# Designing a minibinder for a microsporidian HIT domain-containing protein

The target is a HIT domain-containing protein from Microsporidia.

Target sequence: MSCIFCTIYESNKSNILYESENSFVIVDRYPMSKGHLLVIPKVHRSYLHEYKKEELSDVLDIYIKMVNKYNIKRYNLLQNNDNYQSVYHVHFHIIPCNSELERLKIDWTHIEMDDSEFKEYCKNNFE

Starting binder, the first template: GAAFRDYLLEQARRHPDSSTVIMEIVRYFYYVGGDEVLRSPELREAFAAAFRHFLERNPDDRNAAPARDLLAKLEA

Structure prediction before any mutation:
């Protein structure tokens, strides 16, 4: 018994917003934006790539149901895999973009490659 | 339940600077057993001590605001 999300699922169902065969949804108590939801697989695994396909089979359907039900039209879908992962039970964020100041804030930095460098990069890394 | 609560207190003792442990405790309070803790002066003080220690050493942590919010409830 070492996982908060497993404990939430097992303890008090009144805090579960939605439950499917393989997942459950809770409202994030400290949201990045209003409407921030967590979609959490019932099976406990630390990283996304540890899951069997069937254990995650309803996650995309839940995303669609939640954004339609709560009329969320602009949003980010986020899974932090080790990097920025706060609980080592996989969870999927739905983070509404409500305004420029109320949203997931991302600092994008590009790797610069010319066309020749990019061709070599692709050949060496993704063949 | 009570076993997971006691586990979290031990984790806070062993890892007093862990933002992850602090956030797990915050989630426990709001989703699982906050009322039970708030009704127990002993549990309130045990968790409050952990949060004071964390906040004193980590005032700018990304989870400092949730921690302060809960500490205020523990001390009320």
């Amino acid at each position: 018994m070492s996982c908060i999300f497993c404990t939430i699922y097992e303890s008090n169902k009144s805090n579960i917003l939605y439950e499917s065969e393989n997942s459950f949804v809770i409202v994030d108590r400290y949201p990045m934006s209003k409407g921030h939801l967590l979609v959490i697989p019932k099976v406990h695994r630390s990283y996304l790539h540890e899951y069997k396909k069937e254990e995650l089979s309803d996650v995309l359907d839940i995303y669609i149901k939640m954004v339609n039900k709560y009329n969320i039209k602009r949003y980010n879908l986020l899974q932090n895999n080790d990097n920025y992962q706060s609980v080592y039970h996989v969870h999927f964020h739905i983070i509404p973009c409500n305004s420029e100041l109320e949203r997931l804030k991302i600092d994008w930095t590009h790797i610069e490659m010319d066309d020749s460098e990019f061709k070599e990069y692709c050949k060496n890394n993704f063949e | 339940g009570a076993a997971f609560r006691d586990y979290l207190l031990e984790q806070a003792r062993r890892h007093p600077d862990s933002s992850t442990v602090i956030m797990e405790i915050v989630r426990y309070f709001y989703y699982v057993g906050g009322d039970e803790v708030l009704r127990s002066p002993e549990l309130r003080e045990a968790f409050a001590a952990a949060f004071r220690h964390f906040l004193e050493r980590n005032p700018d942590d990304r989870n400092a605001a949730p921690a302060r919010d809960l500490l205020a409830k523990l001390e009320a």

All structures and binding effects described here are computed predictions, and nothing has been measured.

## Around the target's N-terminal helix

The first variant is V32L, on binder helix 2, where valine rests against target T7 and I8. It is expected to be a weaker binder than the template and is dropped. The complex cannot be modelled reliably, so the leucine's contacts are unknown. Its longer side chain may fit poorly in a space that suits valine.

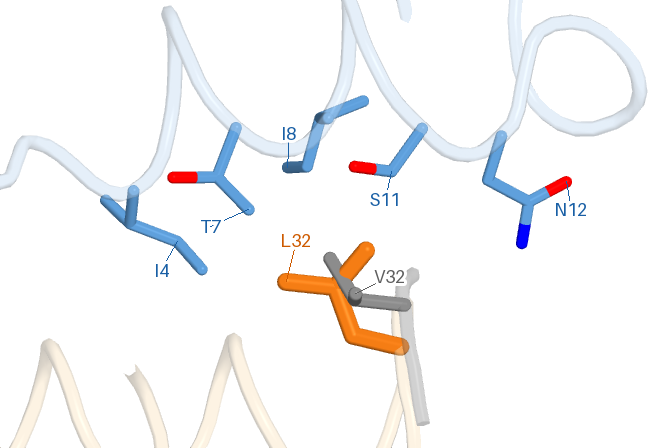
V32L near target I4, T7, I8, S11 and N12, with the old side chain gray, the new one orange and target residues blue. Throughout, dashed lines are the polar contacts of just the one model drawn; only those that persist from model to model count as bonds in the text.

Next comes F4S+R27M+V32A. On binder helix 1, F4 covers target M1 through I4 and T7, while on helix 2, R27 lies against target I4 and F5, and V32 against T7 and I8. The prediction is a weaker binder, so the template stays. Again, no dependable placement emerges. Shrinking two nonpolar side chains probably removes useful packing, but the three effects cannot be separated.

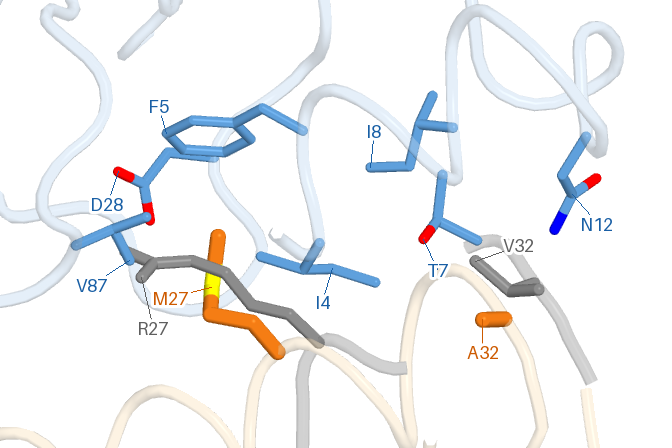
R27M and V32A, with target I4, F5, T7, I8 and D28.

## Helix 3 and the contact face

F47Y adds a hydroxyl to a ring on binder helix 3 that has no lasting contact with the target. Binding is expected to be about the same, and the template keeps F47. The tyrosine also makes no lasting contact, which probably explains the indifference, although binder R27 loses touch with target F5.

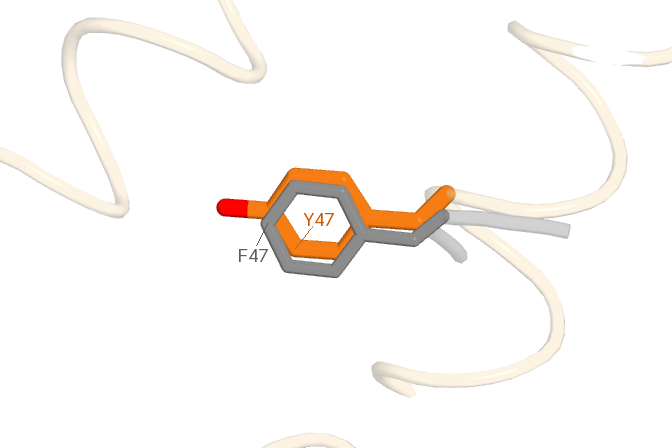
F47Y, with no target residue near enough to draw.

F4Q+Y30D+V32H alters three binder contacts: F4 with the target's N-terminus, Y30 with target R29 and Y30 (including a hydrogen bond to the latter), and V32 with target T7 and I8. This variant is expected to be a much weaker binder and is discarded. Its position on the target is uncertain. Putting polar groups at three packing positions plausibly removes too much nonpolar surface.

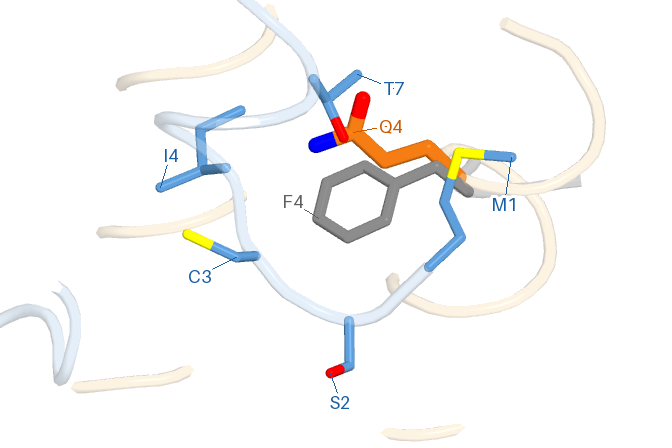
F4Q, overlaid on the template's pose, with target M1, S2, C3, I4 and T7.

## The middle of helix 2

M23Y replaces a binder methionine that leans on target Y30. The result is expected to be a stronger binder and becomes the template. Tyrosine keeps that contact and hydrogen-bonds to target D28. Binder R27 also gains a salt bridge to D28, while binder Y28 eases away from target I4. The gain may come from giving the D28 carboxylate polar partners while still covering target Y30.

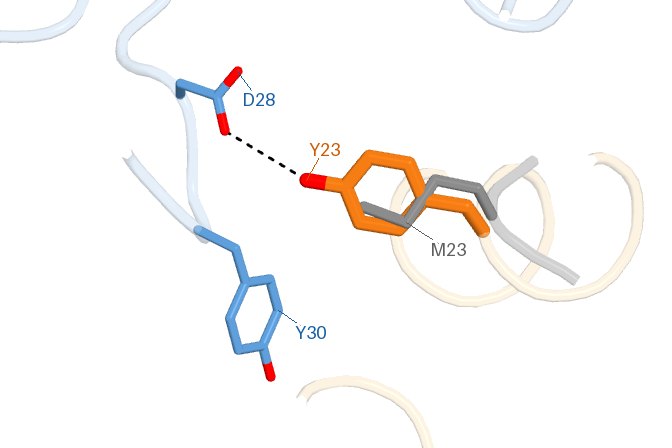
M23Y beside target D28 and Y30.

Y28H changes a binder ring that now only grazes target I4. A much weaker binder is predicted, so Y28 stays. No reliable complex is obtained, and so slight a contact does not explain the loss. The smaller, more polar histidine may support the binder's own fold less well.

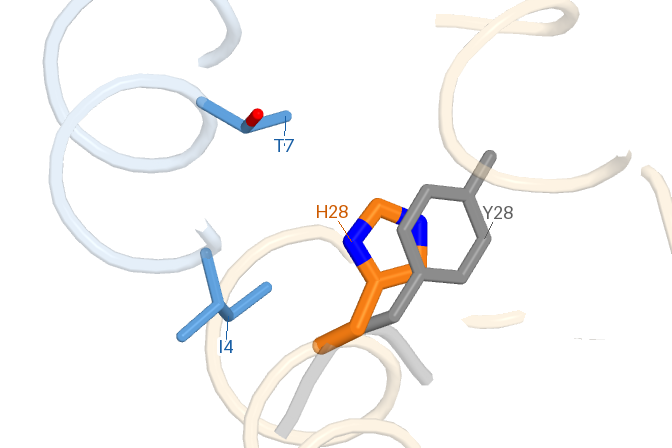
Y28H, overlaid on the template's pose, near target I4 and T7.

In T20N+R27Y, the binder's old threonine touches target S86, and its arginine meets target I4 and F5 and pairs with D28. This variant is expected to be a much stronger binder, and both replacements enter the template. N20 still touches S86 and adds a hydrogen bond to the backbone of target Q85. Y27 settles against target I4, I26 and R29, hydrogen-bonding to D28 and the R29 backbone. Binder D69 loses its hydrogen bond to target Y30. A rigid ring with a polar tip seems suited to this partly nonpolar patch, though either replacement could account for the gain.

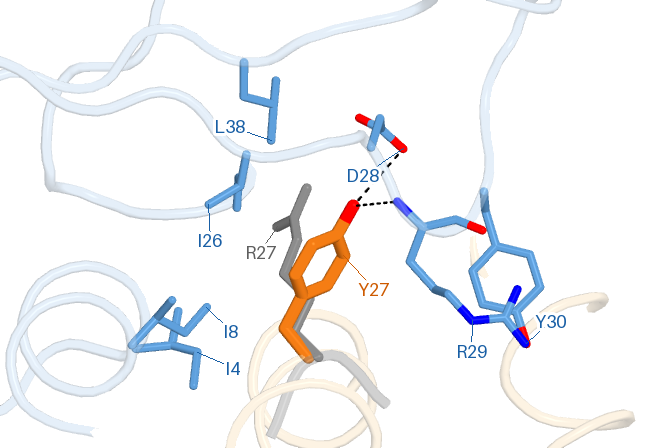
R27Y among target I4, I8, I26, D28, R29, Y30 and L38.

## Helix 2 and its neighbours

F4L+Y7K+Y23F changes three binder rings. F4 covers target S2, C3, I4 and T7, Y7 touches S2, and Y23 now sits against target S86 and V87. The variant is expected to be a much weaker binder and is set aside. L4 loses C3 and F23 loses V87, although K7 hydrogen-bonds to S2. Binder E24 also loses a hydrogen bond to the target I4 backbone, and Y27 its packing with target R29. The lysine's new bonds apparently cannot offset these scattered losses.

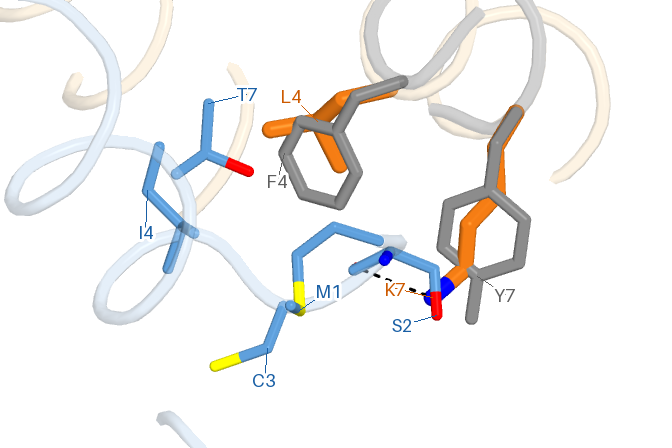
F4L and Y7K, with target M1, S2, C3, I4 and T7.

Y28F+R39A+L70V involves more peripheral binder positions: Y28 skims target I4, while R39 on helix 2 and L70 on helix 4 make no persistent target contact. The expectation is a stronger binder, and all three join the template. F28 still skims I4, A39 stays clear, and V70 brushes target Y30. Binder D69 regains a salt bridge to target R29 and a hydrogen bond to target Y30, although binder K73 nears the like-charged R29 and Y27 loses its packing there. The benefit may be indirect, through the seating of helix 4, and no single replacement can be credited.

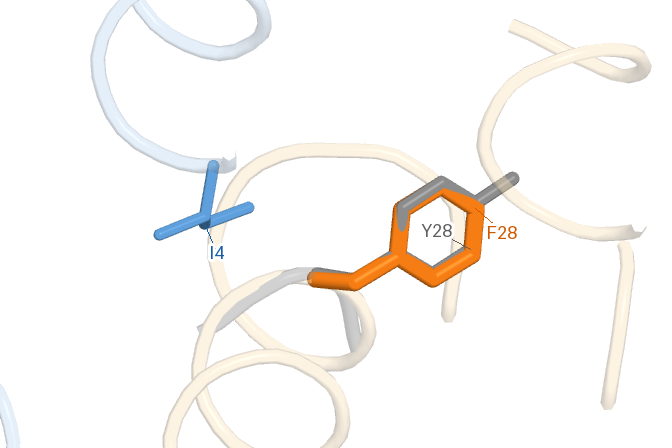
Y28F beside target I4.

## Aromatic contacts with target I4 and the D28 loop

In G1A+F4Y+Y30F, binder G1 lightly meets target T7, F4 covers target S2 through I4 and T7, and binder Y30 lies along target R29. The combination is expected to be a weaker binder and is not kept. A1 has no stable contact, F30 stays on R29, and Y4 keeps the phenylalanine's contacts while hydrogen-bonding to the I4 backbone. These small differences do not explain the decline.

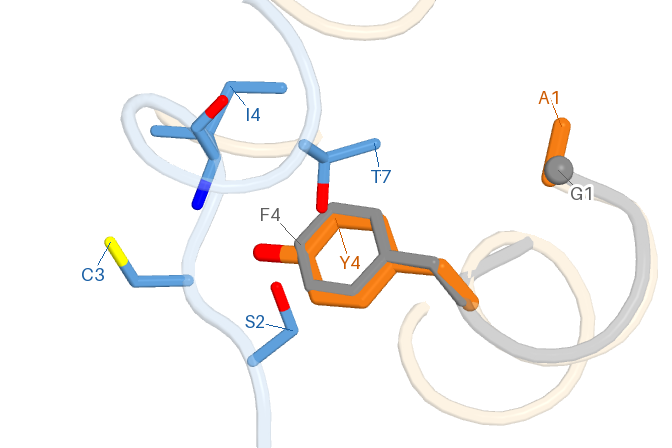
F4Y and G1A near target S2, C3, I4 and T7.

F4Y+Y27L+A65G again changes the ring over the target's N-terminus. It also replaces binder Y27, which now hydrogen-bonds to target D28 and rests on D28 and Y30, and binder A65, which has no regular target contact. A much weaker binder is expected, leaving the template unchanged. L27 contacts target I4 and F5 instead, Y4 bonds to the I4 backbone, and G65 remains out of contact. Binder N20 gains a bond to the target S86 backbone, but Y23 loses target V87 and E24 its bond to I4. Losing the link to D28 is one likely cost, and glycine may also loosen helix 4.

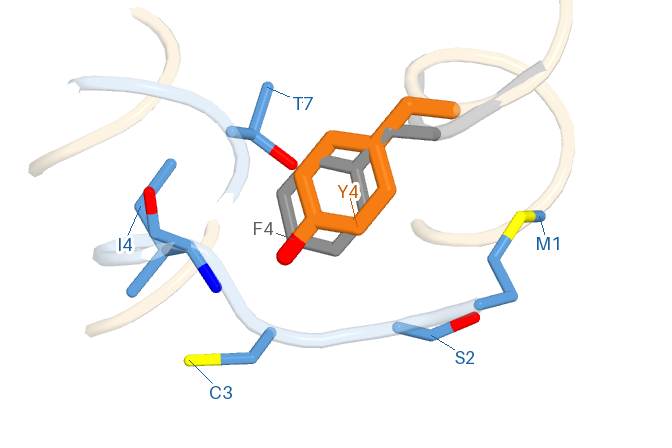
F4Y with target M1, S2, C3, I4 and T7.

Y27E+Y30F+Y31E changes the binder rings at target D28 and R29, along with binder Y31. That tyrosine nestles against target I8, N15, I26 and R29, hydrogen-bonds to the V27 and R29 backbone, and bonds through its own backbone to N15. The variant is expected to be a much weaker binder and is rejected. E27 touches target I4 but puts a negative charge near D28. E31 keeps I8 and bonds to target N12 and N15, yet loses I26, V27 and R29. F30 meets target R29 and Y30. Charge repulsion and lost ring packing probably both contribute.

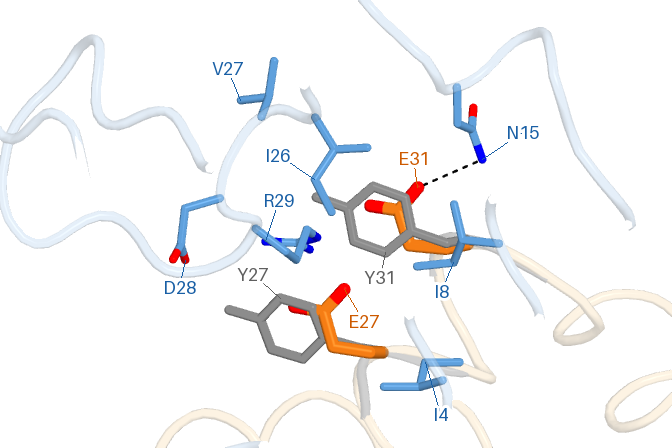
Y31E and Y27E among target I4, I8, N15, I26, V27, D28 and R29.

Y27L alone removes the binder ring that contacts target D28 and Y30. The prediction is a weaker binder, so Y27 stays. Leucine again turns to target I4 and F5 and cannot hydrogen-bond to D28. Binder Y23 loses target V87, while N20 gains contact with target Y88 and a bond to the S86 backbone. This isolated replacement suggests that nonpolar bulk is not enough at position 27.

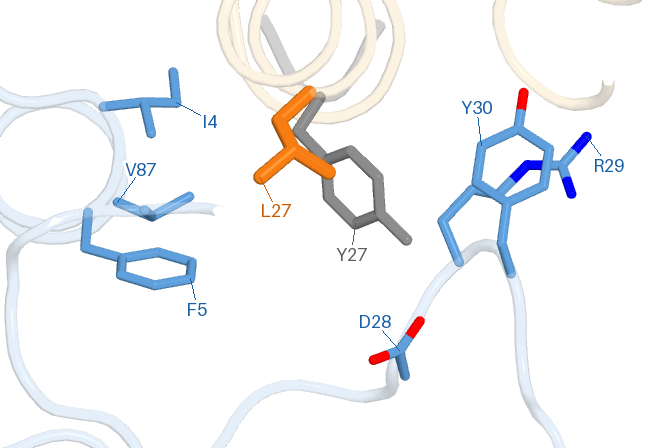
Y27L with target I4, F5, D28, R29, Y30 and V87.

F4Y+Y30F adds a hydroxyl to the binder ring at the target's N-terminus and removes one from the ring on target R29. The pair is expected to be a weaker binder and is dropped. Y4 bonds to the target I4 backbone and trades S2 for M1, while F30 touches target R29 and Y30. The contacts offer no clear cause, but the pair evidently falls short even without G1A.

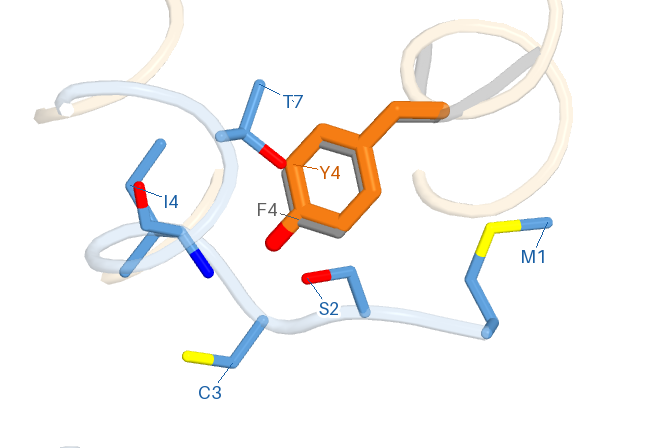
F4Y against target M1, S2, C3, I4 and T7.

## Acidic side chains and the target I4 backbone

E24I+Y27H+D69L replaces three polar contacts. Binder E24 hydrogen-bonds to the target I4 backbone, Y27 bonds to target D28, and D69 pairs with target R29 and bonds to target Y30. This variant is expected to be a much weaker binder, and the template stands. I24 still touches I4, H27 rests on target Y30 and L69 just reaches it, but all those polar links disappear. Packing alone seems unable to replace them, though their individual worth is unresolved.

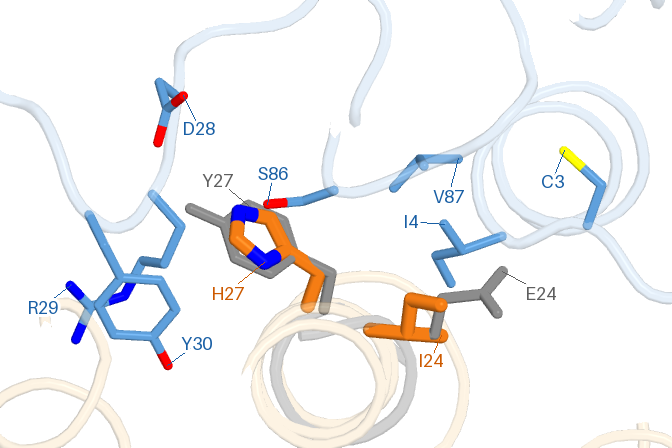
Y27H and E24I near target C3, I4, D28, R29, Y30, S86 and V87.

F4Y+D60N combines the replacement over target S2, C3, I4 and T7 with one at a binder loop residue that has no sustained target contact. A weaker binder is expected, and neither is kept. N60 stays off the target. Y4 bonds to the I4 backbone as binder E24 loses its own bond there. The two might compete, but E24 keeps that bond in some other F4Y variants, so competition cannot be a general explanation.

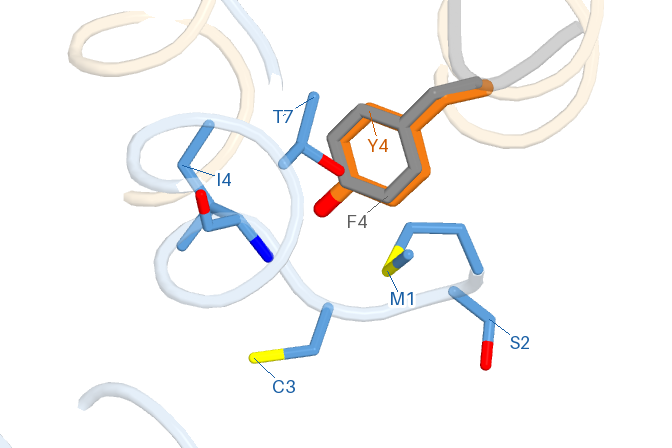
F4Y alongside target M1, S2, C3, I4 and T7.

F4Y+L43I pairs the same ring replacement with one on binder helix 3, where L43 has no lasting target contact. It too is expected to be a weaker binder and is dropped. I43 remains out of contact, and Y4 keeps its packing and bonds to the target I4 backbone. Binder E24 loses its bond to I4, and D69 its salt bridge to target R29. Every F4Y variant fares worse, which suggests that the hydroxyl is unhelpful, although it is never tested alone.

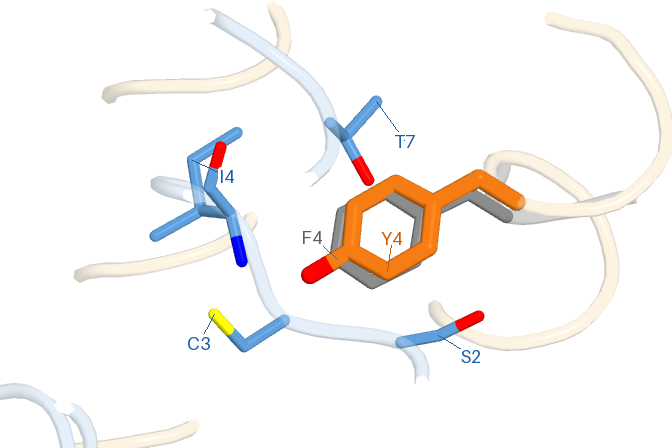
F4Y near target S2, C3, I4 and T7.

## The whole interface

The best design carries T20N+M23Y+R27Y+Y28F+R39A+L70V and is expected to be a much stronger binder than the start, with a confidently modelled interface.

Final sequence: GAAFRDYLLEQARRHPDSSNVIYEIVYFFYYVGGDEVLASPELREAFAAAFRHFLERNPDDRNAAPARDVLAKLEA

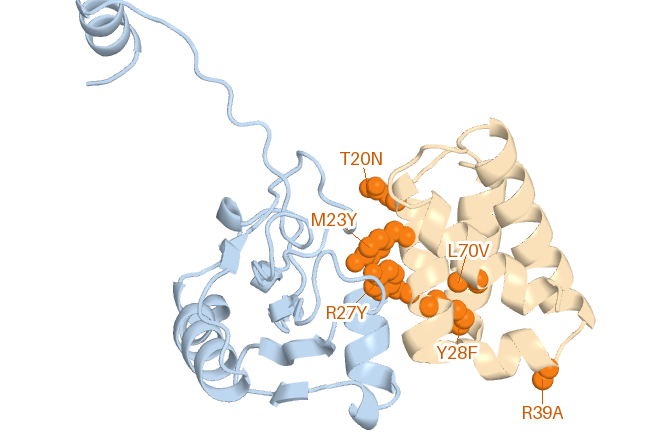
The final complex, with the target pale blue, the binder pale orange and side chains that differ from the start as orange spheres.

The predictions favor a binder whose helix 2 offers rings that both pack and hydrogen-bond. Y27 engages target D28 and Y30, while Y31 spans target I8, N15 and I26 and bonds to the V27 and R29 backbone. Tyrosine is preferred to methionine at binder position 23, where it ends up against target S86 and V87. Nearby, binder N20 and R62 supply hydrogen bonds to the target Q85 backbone and S86, respectively.

At the target's N-terminal helix, the favored design keeps a nonpolar ring at binder position 4, a compact valine at 32, and E24 bonded to the I4 backbone. Target R29 is met by binder Y30 and the acidic D69. Binder position 28 accepts tyrosine or phenylalanine but fares badly with histidine, despite scant target contact.

The predictions argue against leucine at binder positions 27 and 32. With less certainty, because the evidence comes from combined replacements, they also disfavor negative charge beside target D28, loss of the binder's Y31 ring, nonpolar replacements for E24 and D69, and tyrosine at position 4. An added hydrogen bond does not by itself ensure stronger predicted binding.